Fitting a helical minibinder to colicin E3

A surface that mixes oily side chains with polar loops asks two things of a binder, which must bury nonpolar groups while making up for the water it strips from polar ones. This site on colicin E3, a bacterial ribonuclease toxin, posed that problem: methionine, leucine and phenylalanine lay along its strands, bordered by loops bearing prolines, amides and charges.

The target sequence was: MSGTPLSANAGGNHRYHVPPKTFPAFPGLTKAKPKTSVQGGGKLRNRWKDQAGNIFEWDSQHGALEMYNKRGIHLGEFNPETGEQTKPADGARRVEP

The starting minibinder, 63 residues long, was: QTAEQRFRREFKDPLVREVFQIIANLIRVRNAGLSAAEQERLIERMLRNFRRYYARERRRAAQ

Backbone model:
């Protein structure tokens, strides 16, 4: 246990962001096999791909959609409902394709 | 001129262009049954939010 349960609060901070059921700003994604570890490796991030093999992962800690190209190079962080970019591409960040 | 042509004139960073290409392709594949004009309107709407973030990138590209 991390010592701070997600549901424990007194009108306070909620840090877990439920994965979206749909992606209004990124249509046509299909579910893919998760590969990226989070929280000390106990869980894998939900993953989707488009038809070209580009990778989209949900960051439940920050509530954001991470986009990677088919080679796993980070292209940015986005709001899945609005399409607004919230962090720039970082060519040094990678995931397993 | 298309939204894609306008975008390429505005943004030169290869990774940013790759994002645009991915978004445009997703819209075209999902909406292949719509007219080209309808697809262009959808692509333009998606990129409005994108452009707000990259306003600083446009200043850099104009130098």
């Amino acid at each position: 246990m991390s010592g701070t349960p997600l549901s424990a609060n007194a009108g306070g901070n909620h840090r877990y962001h439920v994965p979206p059921k749909t992606f209004p700003a990124f249509p046509g994604l299909t579910k893919a096999k998760p590969k990226t570890s989070v929280q000390g490796g106990g869980k894998l991030r939900n993953r989707w791909k488009d038809q070209a093999g580009n990778i989209f992962e949900w960051d439940s800690q920050h509530g954001a959609l991470e986009m990677y190209n088919k080679r796993g190079i980070h292209l940015g962080e986005f709001n899945p409902e609005t399409g607004e970019q919230t962090k720039p591409a970082d060519g040094a960040r990678r995931v397993e394709p | 001129q298309t939204a894609e042509q306008r975008f390429r004139r505005e943004f030169k960073d290869p990774l940013v262009r790759e994002v645009f290409q991915i978004i445009a392709n997703l819209i075209r594949v999902r909406n292949a049954g719509l007219s080209a004009a309808e697809q262009e309107r959808l692509i333009e709407r998606m990129l409005r939010n994108f452009r707000r973030y990259y306003a600083r990138e446009r200043r850099r590209a104009a130098q």

Every structure and every effect on binding came from computer prediction of the complex, with nothing measured.

At the outset, the binder's second helix lay across target strand residues N54, M67, L75 and F78 and reached the loop around F26 and P27. Its third helix ran beside the target loop from T82 to P88. Each set of swaps was made on the best sequence so far, the working design, and compared with it.

The first design, N49S/Y53E, changed the third helix. Binder N49 had donated a hydrogen bond to the backbone of target T82, and binder Y53 had rested on target Q85, K87 and P88. The pair came out far behind in the prediction, and no reliable binding arrangement emerged. A shortened polar side chain and an acid in place of a ring could each have been responsible.

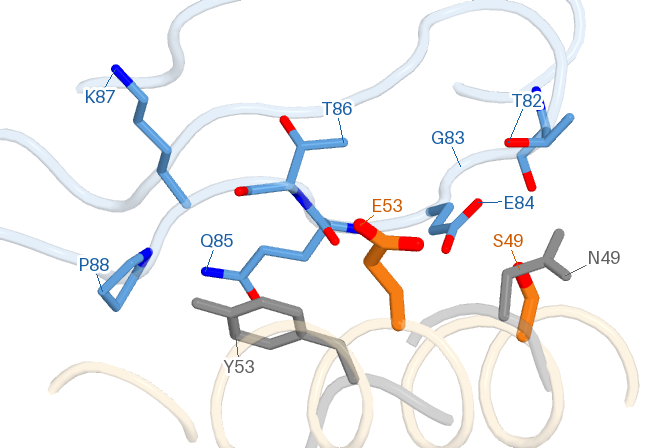
N49S/Y53E is overlaid on the earlier pose beside target T82 through P88, with old side chains gray, new ones orange and target residues blue. In every panel, a dashed line is a polar contact in that particular model; the description keeps to bonds found in a majority of the models.

V19M/Y53Q replaced the same tyrosine together with binder V19, which sat in the second helix against target L75 and F78. This design also trailed the start by a wide margin. Its placement was uncertain, and possible crowding by methionine could not be separated from loss of the ring.

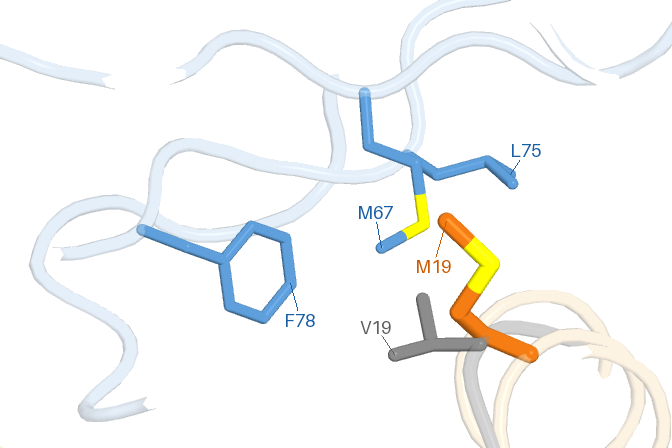
V19M is overlaid on the earlier pose near target M67, L75 and F78.

Y53F removed only the hydroxyl from the binder ring lying on target Q85, K87 and P88. It came out far ahead in the prediction and became the working design. Phenylalanine kept those neighbors and added target T86. The loop probably suited a flat nonpolar face, which could settle more closely without a hydroxyl needing water or a partner.

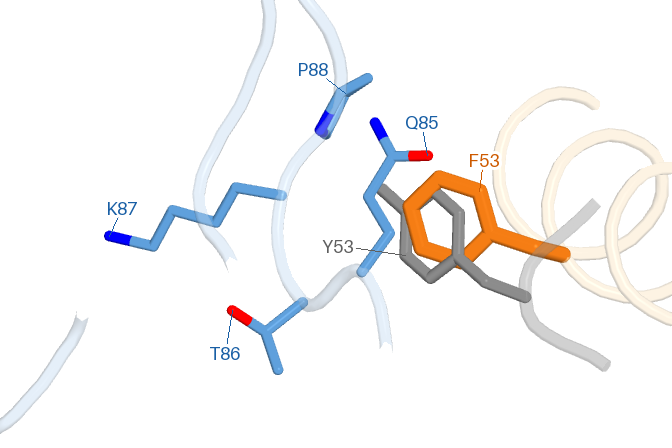
Y53F is shown with target Q85, T86, K87 and P88.

V19L added a carbon to the binder side chain touching target L75 and F78. The prediction put it far behind, without a trustworthy pose. Since both residues are nonpolar, shape was the likely cause: leucine reaches farther and branches later, and may have held the helix off the strands.

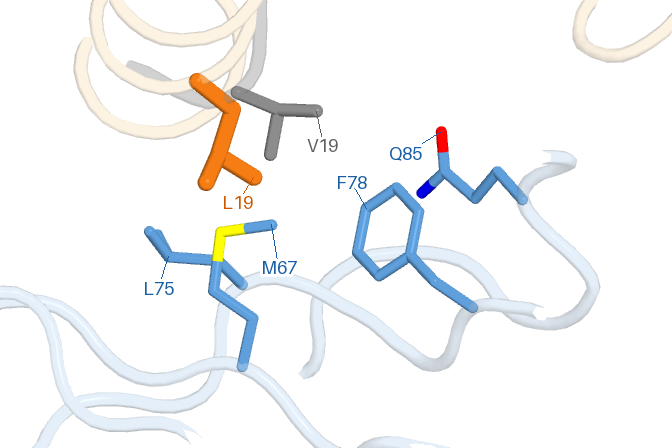
V19L is overlaid on the earlier pose among target M67, L75, F78 and Q85.

One helical turn along, I22Q put an amide where binder isoleucine had met target M67. This design fell behind. Glutamine formed a hydrogen bond to target N54 and touched L75, but left M67, while binder L15 lost touch with target L75. The new bond, even with another between binder N49 and target E84, apparently did not repay the lost nonpolar contact.

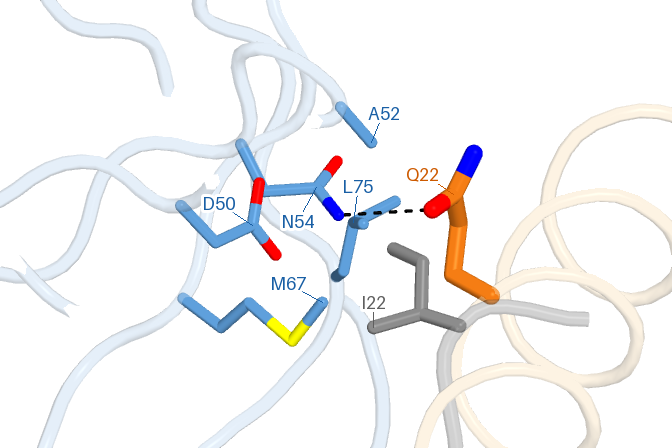
I22Q is shown with target D50, N54, M67 and L75.

F53M/Y54S exchanged adjacent binder rings. F53 had covered target Q85 through P88, while Y54 had hydrogen-bonded to target Q85 and leaned on P88. The result lay far behind the working design. Methionine reached only target Q85, and serine made no lasting contact. Broad rings seemed better able to cover this loop, although the cost could not be divided between the swaps.

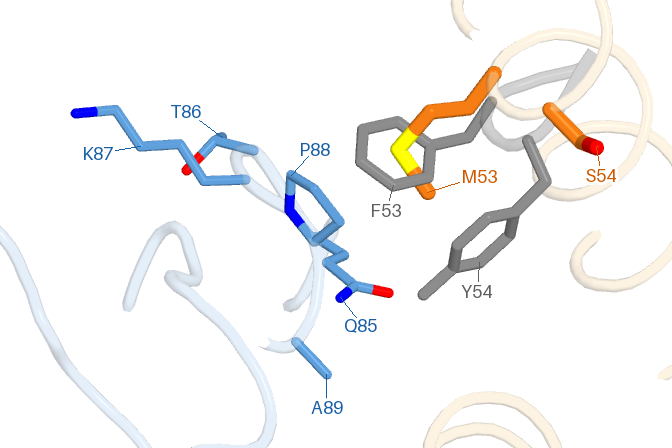
F53M/Y54S is shown along target Q85 through A89.

Farther along the third helix, E57Y placed a ring where binder glutamate had touched target P88. It came out far behind in the prediction. Tyrosine often stacks well on proline, but this complex was too uncertain for its contacts to explain the result.

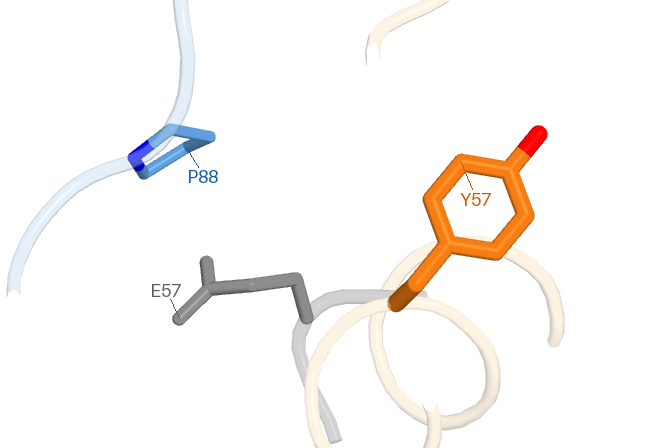
E57Y is overlaid on the earlier pose beside target P88.

I23Q/N31Y altered the second helix, where binder I23 had rested on target F78 and binder N31 had no regular partner. The pair came out ahead, and both swaps were carried forward. Glutamine stayed against target F78 and added a hydrogen bond to the backbone of G83. Binder Y31 made no persistent contact, while binder V29 now met target P27. An amide that reached the backbone without giving up packing offered a plausible explanation, but neither swap was tested alone.

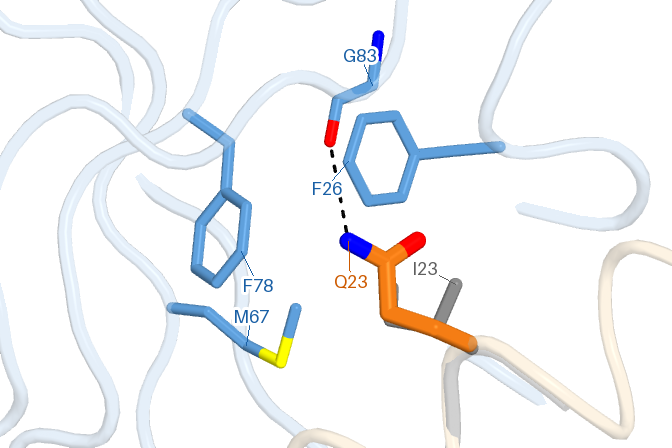
I23Q is shown with target F26, M67, F78 and G83.

V19S set a small hydroxyl-bearing residue in place of the binder valine on target L75 and F78. It finished behind the working design. Serine hydrogen-bonded to the backbone of target L75 but lost F78, and binder Q23 traded its bond to target G83 for one to Q85. Taken with the leucine result, this suggested a space that favored a nonpolar group of about valine's size.

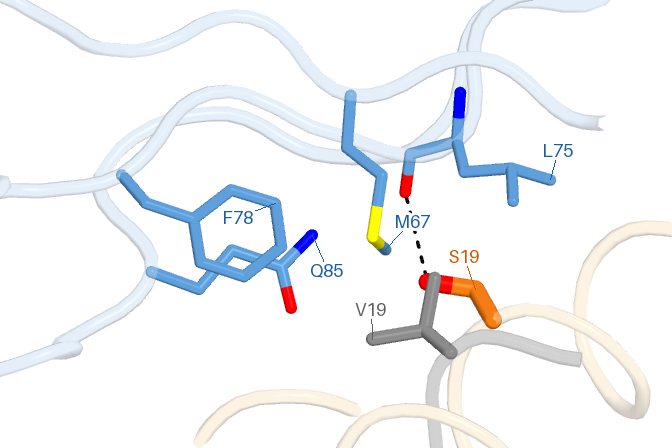
V19S is shown with target M67, L75, F78 and Q85.

E18L removed the charge from a second-helix glutamate that had hydrogen-bonded to target N69 and lain against N69 and L75. The prediction placed it far behind. Leucine kept only the L75 contact, and binder L15, V19 and I22 each lost some packing despite new hydrogen bonds elsewhere. The link to target N69 may have helped position this stretch of helix.

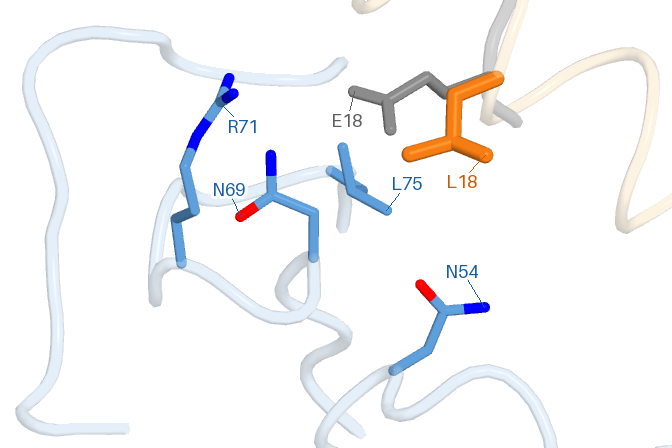
E18L is shown with target N54, N69, R71 and L75.

E18K reversed the charge of the same partner of target N69 and L75. This design, too, landed far behind, and it could not be placed with confidence. Lysine cannot accept a hydrogen bond as glutamate does, and nearby target R71 may have repelled it.

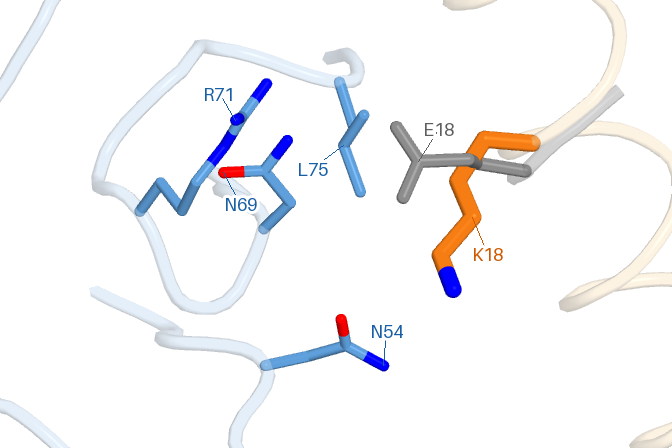
E18K is overlaid on the earlier pose near target N54, N69, R71 and L75.

Toward the end of the second helix, V29A trimmed the binder valine resting on target P27. The two designs came out about level, and valine was retained. Alanine only grazed the proline, which suggested that this contact contributed little.

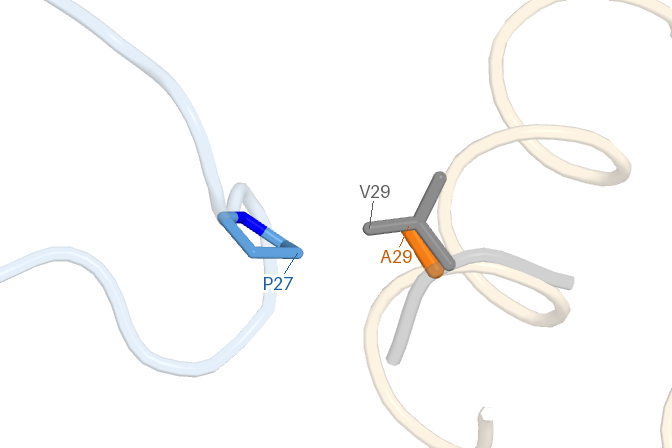
V29A is shown beside target P27.

In I22T/Q23H, the binder isoleucine had touched target N54 and M67, and the glutamine had engaged target F78 and the G83 backbone. The double swap dropped far behind. Histidine preserved both of glutamine's contacts and threonine met target M67 and L75, but binder L15 lost target I73 and L75, and binder V19 lost target F78. The cost seemed to lie in loosened packing along the helix, for which either swap might have accounted.

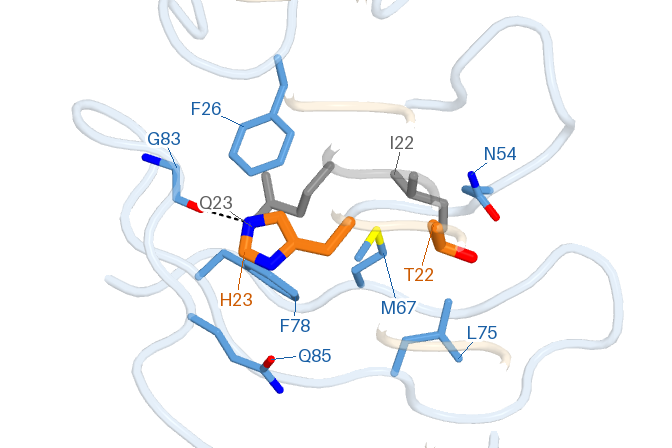
I22T/Q23H is shown with target N54, M67, L75, F78 and G83.

E57D shortened the binder acid next to target P88 by one methylene. It came out behind in the prediction. Aspartate no longer held contact with the target, binder E18 and V19 lost some strand packing, and binder Y54 lost its bond to target Q85. New polar links, including a salt bridge from binder R45 to target E84, did not compensate. Glutamate perhaps offered enough reach without the bulk of tyrosine.

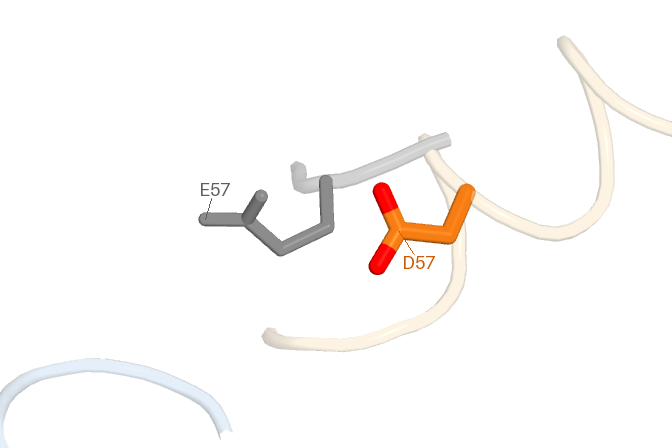
E57D is shown with the old binder overlaid on the new pose and no target residue near enough to draw.

R30G deleted a second-helix side chain at a position that had touched target P24, A25 and P27 and hydrogen-bonded to the P24 backbone. The design moved ahead and became the working design. Glycine merely brushed target P27 and G28, but the binder shifted, bringing its V19 onto target M67, its Q23 onto target F26 and its L26 onto target L29. Contacts from binder L15 to target I73 and binder V29 to target P27 were lost. Arginine had probably propped the helix away from a closer fit at the center.

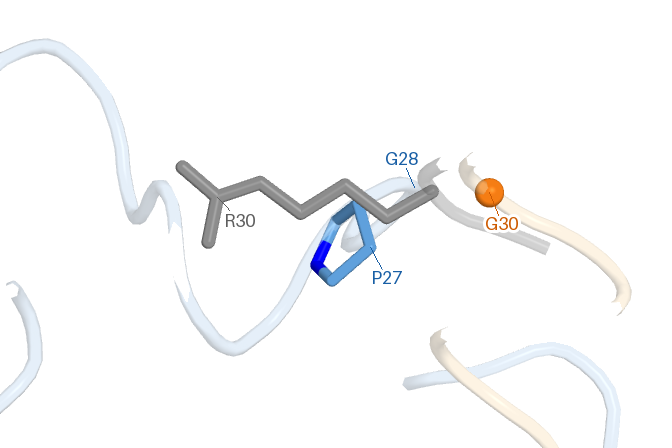
R30G is shown near target P27 and G28, with the old binder overlaid on the new pose.

G30T put a branched side chain where that glycine had skimmed target P27 and G28. It came out far behind. Threonine made only glancing contact with target P24, A25 and P27, and the pose moved again, parting binder V19 from target M67, binder Q23 from target F26 and binder L26 from target P27. Even modest bulk here appeared to obstruct the closer fit.

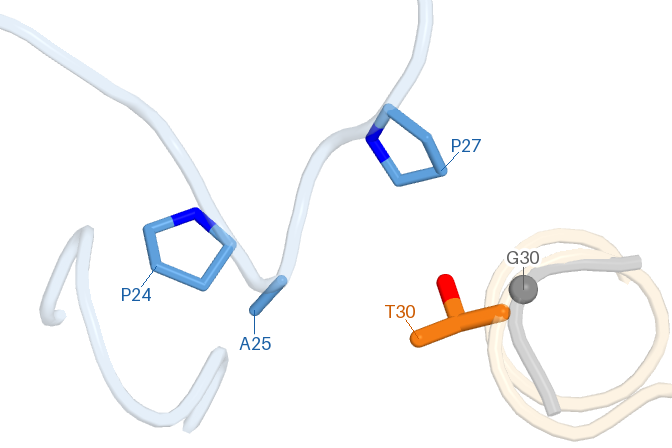
G30T is shown near target P24, A25 and P27, with the old binder overlaid on the new pose.

R48E reversed a charge in the third helix, at a binder residue with no sustained target contact. The prediction was essentially unchanged, so arginine stayed. Glutamate found no partner either, as might be expected outside the interface.

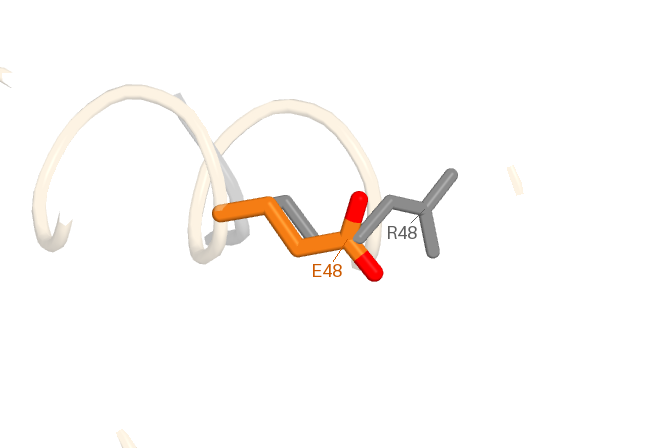
R48E is shown with no target residue near enough to draw.

The best design overall carried I23Q/R30G/N31Y/Y53F and came out far ahead of the start, with a confidently predicted interface. Its sequence was: QTAEQRFRREFKDPLVREVFQIQANLIRVGYAGLSAAEQERLIERMLRNFRRFYARERRRAAQ

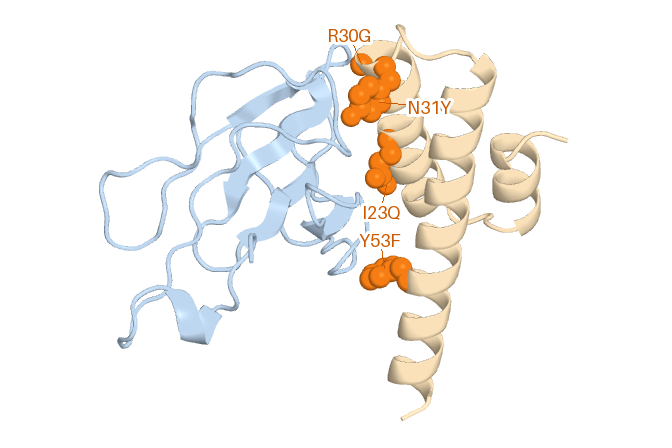
The whole final complex is shown with the target pale blue, the binder pale orange and side chains that differ from the start as orange spheres.

In this final model, binder Y31 touched target P27 and hydrogen-bonded to the P24 backbone, taking up contacts once made by binder R30. Binder L26 lay among target F26, P27, L29, D50 and F56, and binder R52 formed a salt bridge with target E84, although neither binder position was varied.

The predictions favored a binder that laid a nonpolar ridge of L15, V19, I22 and L26 across the target's strands and adjoining loop, with compact valine at 19 and isoleucine at 22. Beside that ridge they favored glutamate at 18 to accept a hydrogen bond from target N69, and glutamine at 23, introduced together with tyrosine at 31, to reach the target G83 backbone. Binder position 53 did best with a plain aromatic ring against target Q85 through P88, position 30 with no side chain, and position 57 with glutamate, while 29 and 48 tolerated the swaps tried. The changes to avoid, by the same predictions, were extra bulk at 19 or 30, loss of the acid at 18, swaps that included removing the ring at 53, and hydrogen bonds gained at the expense of nonpolar packing on the strands.